# Nanobody mutants against a Vibrio DUF1845 domain-containing protein

Target, a DUF1845 domain-containing protein from Vibrio: MIEVSRVLELLLKGTHICQWAHPKAHKTITDEQQKIKMALSFHDLRLYQTERSGTYYVVYKNINSATGASIRKQQTEIHTALRPIVALIALISETTHSDSVITAGSEFSATRFSDHVTNSASATEKLNTICKHPSVKRKKNLSTISDKSRLVIDFMVRHGLIVLAHTEREIYQVTGRIDYIYATLNFLDERIDIVSQADSEQQQQGLF

Starting nanobody, numbered sequentially along the chain, as is the target: EVQLVESGGGLVQAGGSLRLSCVASGIKRISFLMAWYRQPPGNERDWVATILLDDTIYADSVKGRFTVSRDNAKNTLYLQMNSLEPEDTATYYCWDYFREIWGQGTLVTVSS

The two are predicted to dock like this:
């Protein structure tokens, strides 16, 4: 268990705290929830916990709060990257083949992911498209499926969506931040018809 | 009250085609994340296909033969089933992942 002050630092940076990515901080929030809620109220922030995985993160109490600037920036970065994130969720879910989509706590092998892409023309095409997205693209020397697979796995790690669970076998585990992705998609869908906007994106240079 | 209603099932000969529909009522539009499942007679419910925004995912047994799509104007999810085989005989259900609701199912029978 770690100190409340350290947990508050993570939350104020916009960190999503789940049992897979931040187990000690998650336990501290669960045990000290009222203390953390009170501290957050001084920053015009509320503690939110997702129903599916019990993941904690902070949301604004007031939309114009100066203390929420870092959180707003992170949300903008996620919204900008949302299309390649969703495409990767779908592509990774093809490798787990037992259920419809990956959820918090799901595991997948980097090796099986790379093998799947290598053995499927459709998956290769999806990976190539994802790697061209400005939010994913980092280096311009990628010619192999192995390099492209590493790029997209590193992208998912950087956005806090997966964490390395078993170093030797390169097994990754999906974090509770995926709940935020699904909640964001549901929120946008309820207000903006995401499917129609995706079609307009081709016509209007591609905001999600 | 949100409800999902499947239709379009029936008897079809092997090699034939059917299009199933799943109409959502009690909501403005179907969810961005929907799936089709099927339950063969006397067996457990098996996953068939998923649509997540623009992306579609298929079980290996139906890949290349089935296509999932949506029509937001009609609040409807579709499953186009081509090159049907007797093994495709099942009750087909749509599933709303986010709301966790099932439709009532529509029976597809594929005769040899």
């Amino acid at each position: 268990m770690i100190e409340v002050s350290r947990v508050l630092e993570l939350l104020l940076k916009g960190t999503h705290i789940c049992q897979w990515a931040h187990p000690k901080a998650h336990k501290t929030i669960t045990d000290e929830q009222q203390k953390i809620k009170m501290a957050l109220s001084f920053h015009d922030l509320r503690l939110y916990q997702t129903e599916r995985s019990g993941t904690y993160y902070v949301v604004y109490k007031n939309i114009n709060s100066a203390t929420g600037a870092s959180i707003r920036k992170q949300q903008t970065e996620i919204h900008t990257a949302l299309r390649p994130i969703v495409a990767l969720i779908a592509l990774i879910s093809e490798t787990t083949h037992s259920d419809s989509v990956i959820t918090a706590g799901s595991e997948f092998s980097a090796t099986r992911f790379s093998d799947h892409v290598t053995n499927s023309a459709s998956a290769t095409e999806k990976l190539n498209t994802i790697c061209k997205h400005p939010s994913v693209k980092r280096k311009k020397n990628l010619s192999t499926i192995s390099d492209k697979s590493r790029l997209v796995i590193d992208f998912m790690v950087r956005h806090g969506l997966i964490v390395l669970a078993h170093t030797e076998r390169e097994i990754y585990q999906v974090t509770g931040r995926i709940d935020y992705i699904y909640a964001t998609l549901n929120f946008l869908d309820e207000r903006i018809d995401i499917v129609s906007q995706a079609d307009s994106e081709q016509q209007q240079q591609g905001l999600f | 009250e949100v409800q999902l209603v499947e239709s379009g099932g029936g008897l079809v000969q092997a090699g034939g085609s059917l299009r199933l529909s799943c109409v959502a009522s009690g909501i403005k539009r179907i969810s961005f994340l929907m799936a089709w499942y099927r339950q063969p007679p006397g067996n457990e419910r098996d996953w068939v296909a998923t649509i997540l925004l623009d992306d579609t995912i298929y079980a290996d047994s139906v890949k290349g033969r089935f296509t999932v799509s949506r029509d937001n104007a009609k609040n409807t999810l579709y499953l186009q089933m081509n090159s049907l085989e007797p093994e495709d005989t099942a009750t087909y259900y749509c599933w709303d992942y986010f709301r966790e609701i099932w439709g009532q199912g529509t029976l597809v029978t594929v005769s040899s």

All structures and binding outcomes here are computed predictions, not measurements.

## R29->N/T50->R

In the starting binder, R29 of CDR1 rests against target D193, and T50 of CDR2 against target S100. The R29->N/T50->R mutant's predicted binding falls far below that of the start, which remains the current lead. The model cannot place it reliably on the target. Removing a positive charge beside an aspartate and crowding a threonine's space with arginine are both plausible causes.

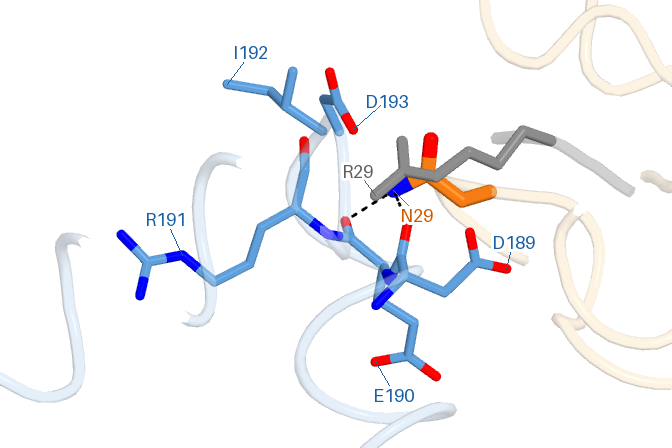
Binder R29->N near target D189, E190 and D193, with the old side chain gray, the new one orange and target residues blue. Each close-up shows one of several predicted models, with close polar atoms joined by dashes; the text follows the consensus of the predictions, so the two can differ.

## R29->K

This mutation keeps the positive charge beside target D193 but shortens the side chain. Relative to the current lead, predicted binding improves, and K29 is carried forward. The lysine forms salt bridges with target D189 and D193 and a hydrogen bond to the D189 backbone, so its compact amine seems to fit this acidic patch better than arginine. An unfavorable approach between binder D54 and target D199 also disappears.

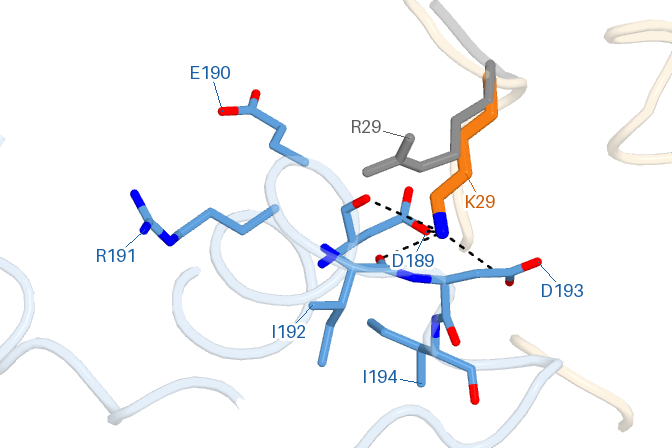
Binder R29->K near target D189, D193 and I194.

## E100->G

Binder E100, in CDR3, makes a salt bridge with target R52. Following E100->G, the binder is predicted to bind about as strongly as before, and the current lead keeps E100. Glycine has no persistent contact with the target, which suggests that this ion pair contributes little.

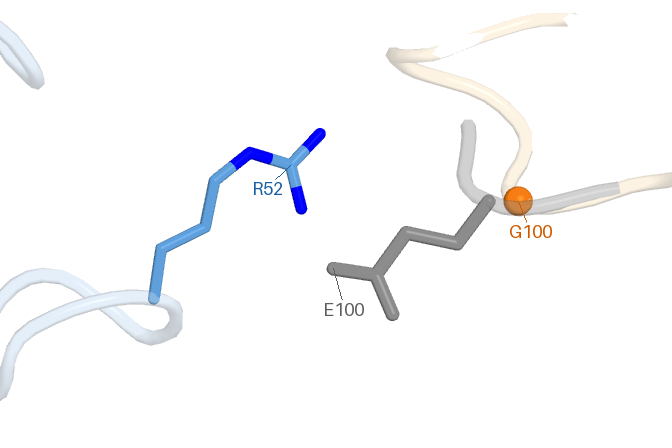
Binder E100->G beside target R52.

## L53->T/F98->Q

Binder L53, in CDR2, lies against target V86 and I194, while F98, in CDR3, covers target Y182, A183 and N186. The mutant greatly underperforms the current lead in predicted binding and is dropped. T53 only grazes target V86 and L185, and Q98 only grazes R52, Y182 and N186. Binder T50 also loses its hold on target S100. Polar side chains probably replace the hydrophobic packing poorly, though neither mutation is isolated.

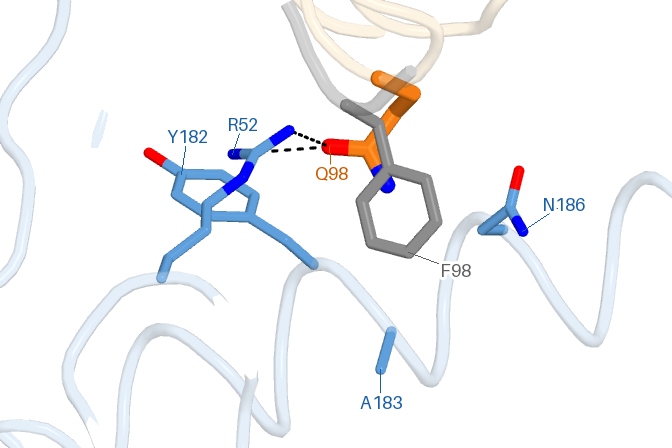
Binder F98->Q near target R52, Y182, A183 and N186.

## R99->Y

Binder R99, in CDR3, forms a salt bridge with target E190. With R99->Y, predicted binding deteriorates, so the current lead keeps its arginine. Y99 finds no stable partner. Nearby, binder Y97 gains a hydrogen bond to target R52 but leaves T103. As this is a lone mutation, the lost charge pair with E190 is the likely cost.

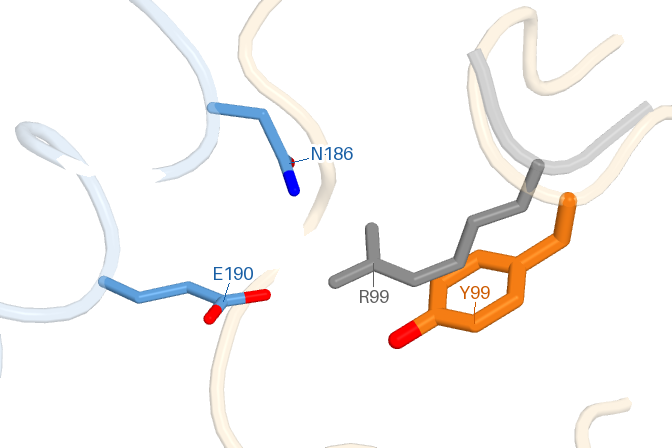
Binder R99->Y near target N186 and E190.

## K29->N/E100->Q

Both mutations remove a charge: binder K29 pairs with target D189 and D193, and binder E100 with target R52. This mutant is expected to bind more weakly than the current lead and is set aside. N29 just brushes target D189 and I192, and Q100 just brushes R52. Binder T50 loses its hydrogen bond to the target S100 backbone. Since glycine is tolerated at 100, the short, neutral asparagine at 29 is the likelier cause.

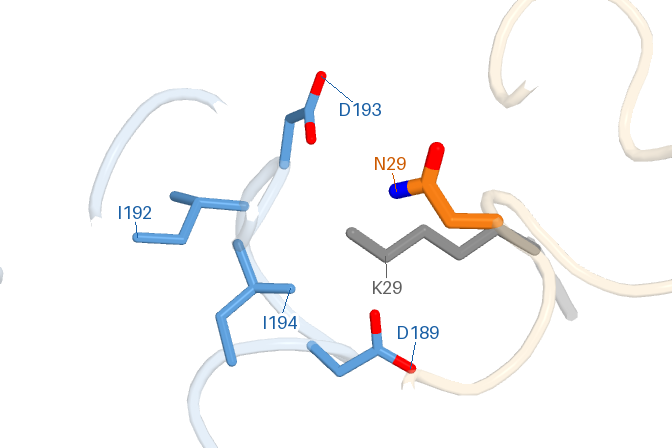
Binder K29->N near target D189, I192 and D193.

## L52->I/F98->I

Binder L52, in CDR2, touches target V86 and I89, and binder F98 lies over target Y182, A183 and N186. The mutant outperforms the current lead in predicted binding, and both isoleucines are carried forward. I52 keeps only target V86 and I98 only N186, while binder L53 now reaches target V195. These leaner contacts do not readily explain the gain. The branched side chains may seat the loops better, but neither can be credited alone.

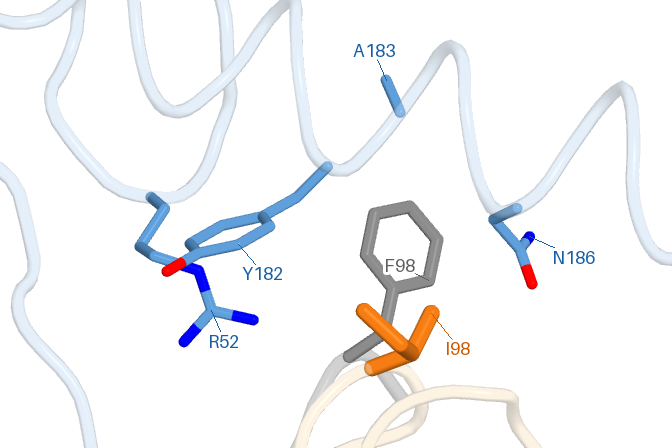
Binder F98->I near target R52, Y182, A183 and N186.

## K29->H/D54->T

Binder K29 bridges target D189 and D193, and binder D54, in CDR2, sits close to the like-charged target D199. Predicted binding is essentially unchanged, and the current lead stays. H29 lacks the salt bridges but touches both aspartates and hydrogen-bonds to the D189 backbone. T54 rests on target A198 and D199, and binder N72 gains a hydrogen bond to target D193. These contacts, with relief of the repulsion, may offset the lost ion pairs.

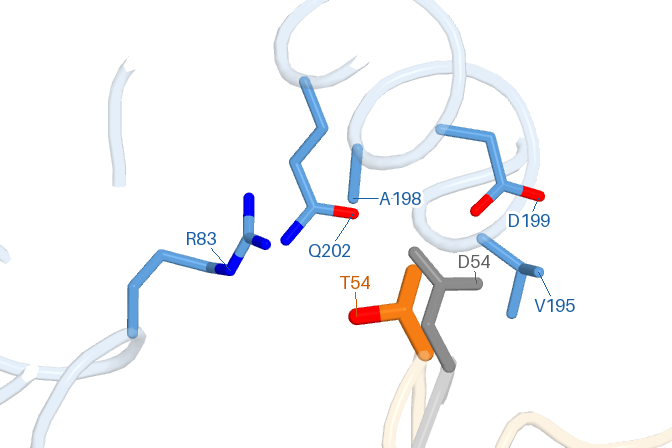
Binder D54->T near target R83, A198 and D199.

## F32->L/L33->V

In CDR1, binder F32 lies across target Y182, L185 and N186, and L33 meets target V101 and Y182. With both side chains made smaller, the binder is predicted to bind far more weakly, and the mutant is dropped. L32 contacts target L185 and D189 but not Y182 or N186, and V33 keeps only Y182. Binder K29 loses its salt bridge to target D189. The smaller pair probably underfills the space against this helix.

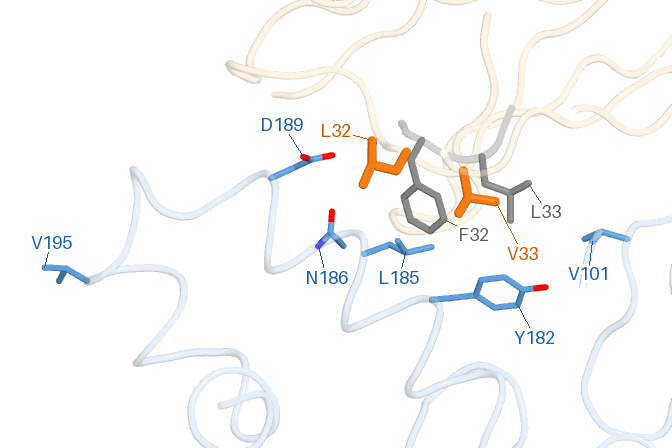
Binder F32->L/L33->V near target V101, Y182, L185, N186 and D189.

## T50->L/D55->F

In CDR2, binder T50 hydrogen-bonds to the backbone of target S100, and D55 touches target A90. The mutant's predicted binding surpasses the current lead's, and both mutations are carried forward. L50 trades the hydrogen bond for nonpolar contact with target V101. F55 spreads over target R83, V86, A87 and A90, a largely nonpolar helix face that should suit a ring better than a carboxylate. The credit belongs to the pair.

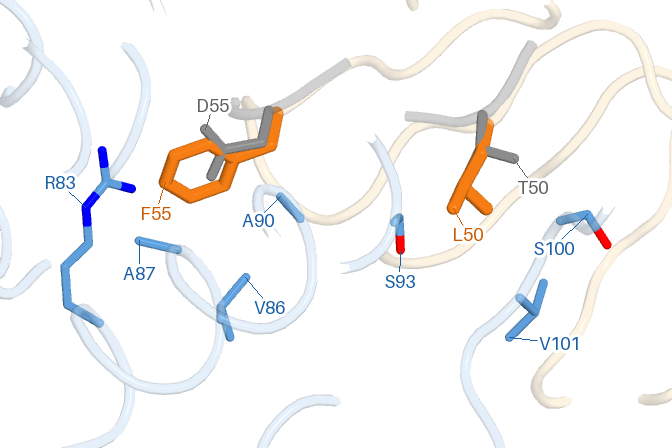
Binder T50->L/D55->F near target R83, V86, A87, A90, S100 and V101.

## L33->S/L53->F

Binder L33 touches target Y182, and binder L53 nestles among target V86, I194, V195 and F208. Relative to the current lead, predicted binding deteriorates sharply, and both leucines stay. No dependable docked arrangement emerges. Serine would give up nonpolar contact with Y182 and phenylalanine may overfill the hydrophobic cluster, but their effects cannot be separated.

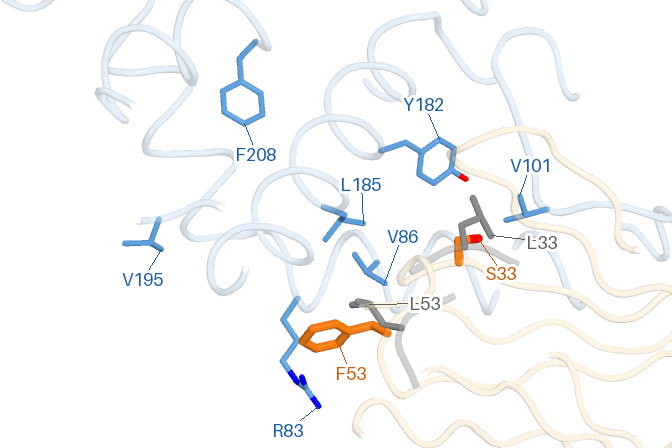
Binder L33->S/L53->F near target V86, Y182, V195 and F208.

## Y97->F

Binder Y97, in CDR3, hydrogen-bonds through its backbone to target R52 and lies against R52, V101, T103 and Y182. Following Y97->F, modelled binding is about as strong as before, and the current lead keeps Y97. Phenylalanine preserves all these contacts, so the hydroxyl appears dispensable.

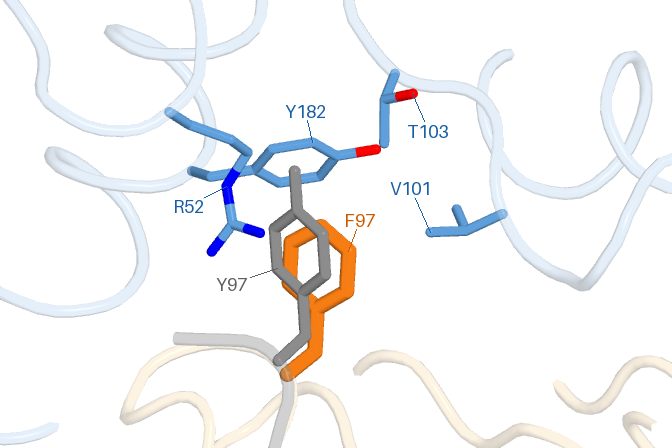
Binder Y97->F near target R52, V101, T103 and Y182.

## F32->L/R99->G

Binder F32 covers target Y182, L185 and N186, and binder R99 pairs with target E190. The mutant underperforms the current lead in predicted binding and is not kept. L32 again settles on target L185 and D189, while G99 makes no lasting contact. Binder K29 loses its bridge to target D189, and L53 leaves target I194 and V195. Losing R99 may be enough to explain the decline, though the shifts around position 32 could add to it.

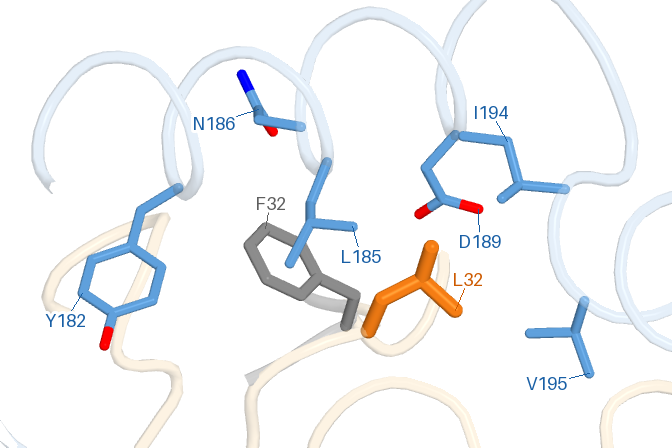
Binder F32->L near target Y182, L185, N186 and D189.

## L53->I/Y97->K

Binder L53 contacts target V86, I194, V195 and F208, and binder Y97 contacts target R52, V101, T103 and Y182. Predicted binding declines, leaving the current lead in place. I53 retains only target V86 and I194. K97 merely skims target S100 and loses the backbone hydrogen bond to R52, while binder F32 and L33 both leave target Y182. Isoleucine may fit the cluster less well, and lysine may be repelled by target R52.

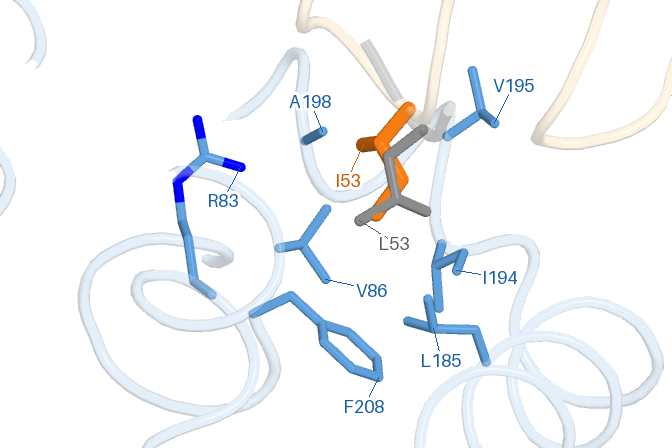
Binder L53->I near target V86, I194, V195 and F208.

## F32->L/L53->K

Binder F32 sits on target Y182, L185 and N186, and binder L53 in the cluster of target V86, I194, V195 and F208. This mutant is predicted to bind far more weakly than the current lead and is discarded. Its position on the target is too uncertain to assign contacts. Burying a lysine among nonpolar residues is probably costly, and losing the ring at 32 may compound it.

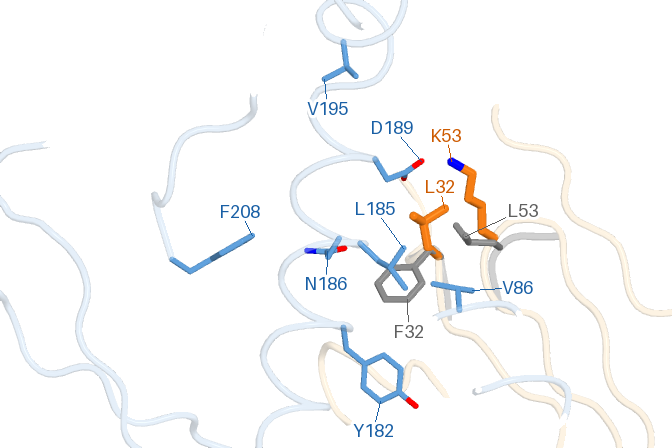
Binder F32->L/L53->K near target V86, Y182, L185, V195 and F208.

## Y97->P

Proline replaces the binder ring that touches target R52, V101, T103 and Y182. The mutant's predicted binding parallels that of the current lead, which keeps Y97. P97 retains the backbone hydrogen bond to target R52 and contact with V101. Binder I98 picks up target Y182, while L50 leaves V101. The backbone interaction, shared by tyrosine, phenylalanine and proline but absent in the lysine mutant, may matter more here than an aromatic ring.

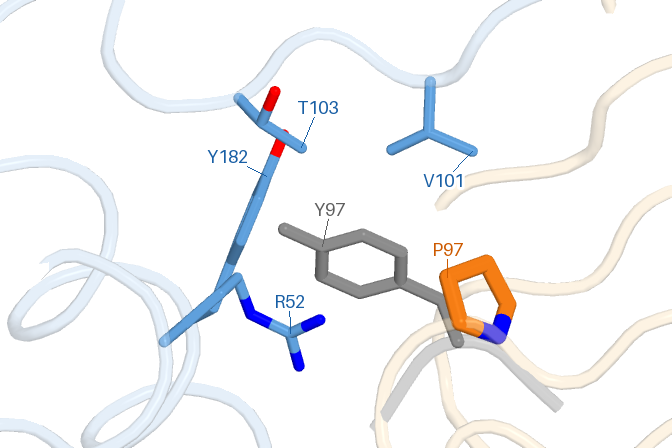
Binder Y97->P near target R52, V101, T103 and Y182.

## I52->W

Binder I52 rests against target V86. With tryptophan in its place, predicted binding deteriorates severely, and the current lead keeps I52. The model finds no trustworthy binding position. Leucine and isoleucine are both accommodated here, so the indole is probably too bulky for the space beside the target helix.

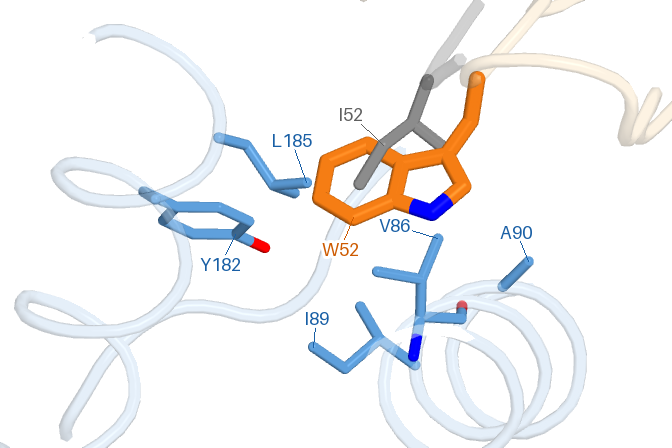
Binder I52->W near target V86, I89, Y182 and L185.

## F32->Y/R99->L

Binder F32 contacts target Y182, L185 and N186, and binder R99 is paired with target E190. Following these mutations, the binder is expected to bind more weakly, and the current lead stands. Y32 only lightly meets target L185 and D189, and L99 has no steady partner. Binder K29 loses its bridge to target D193, and L53 leaves target I194 and V195. The missing charge at 99 is again a likely cause, and the added hydroxyl may also displace the ring at 32.

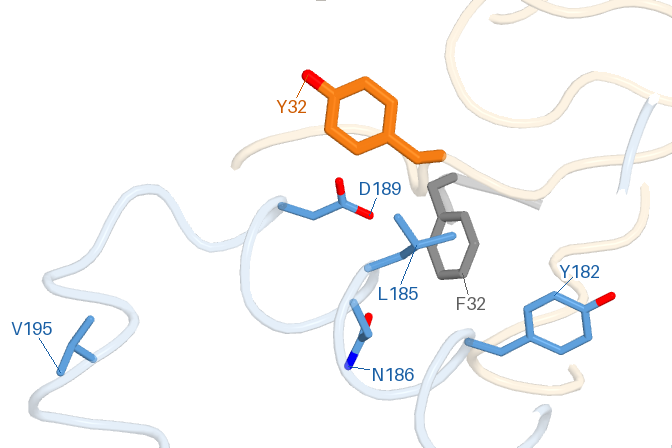
Binder F32->Y near target Y182, L185, N186 and D189.

## The final design

The best design overall carries R29->K/T50->L/L52->I/D55->F/F98->I. It is predicted to bind far better than the start, with a confidently modelled interface.

Final sequence: EVQLVESGGGLVQAGGSLRLSCVASGIKKISFLMAWYRQPPGNERDWVALIILDFTIYADSVKGRFTVSRDNAKNTLYLQMNSLEPEDTATYYCWDYIREIWGQGTLVTVSS

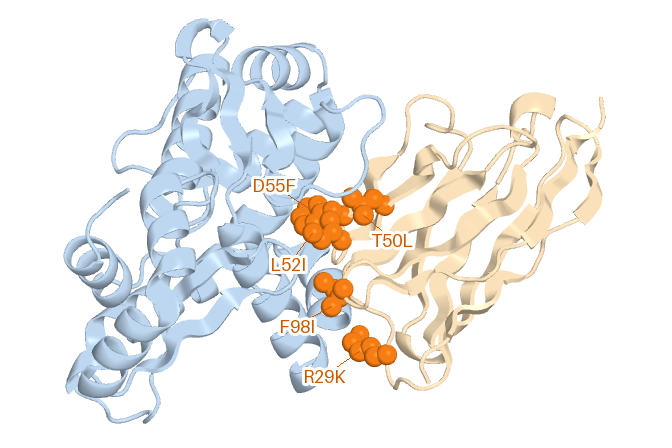
The whole final complex, with the target pale blue, the binder pale orange and side chains that differ from the start as orange spheres.

## What this target wants from a binder

The predictions favor a closely fitted hydrophobic core. In CDR2, that means binder L53 among target V86, I194, V195 and F208, a medium aliphatic residue at 52 against target V86, and the pairing of L50 on target V101 with F55 on the R83 to A90 helix face. Binder F32, L33 and I98 cover the target helix around Y182 and N186. Every mutant altering 32, 33 or 53 is predicted to bind worse, although each carries a second mutation.

Beside this core, the predictions favor positive charges facing the target's acidic residues: binder K29 for D189 and D193, and binder R99 for E190. Histidine at 29 is tolerated alongside T54. Binder position 97 accepts tyrosine, phenylalanine or proline, all of which keep the backbone hydrogen bond to target R52, and the salt bridge from binder E100 appears optional.

The clearest changes to avoid are tryptophan at 52 and loss of the arginine at 99. With less certainty, the predictions also disfavor asparagine at 29, arginine at 50, lysine at 97, glutamine at 98, smaller side chains at 32 and 33, tyrosine at 32, and polar, charged, bulkier or differently branched replacements for L53.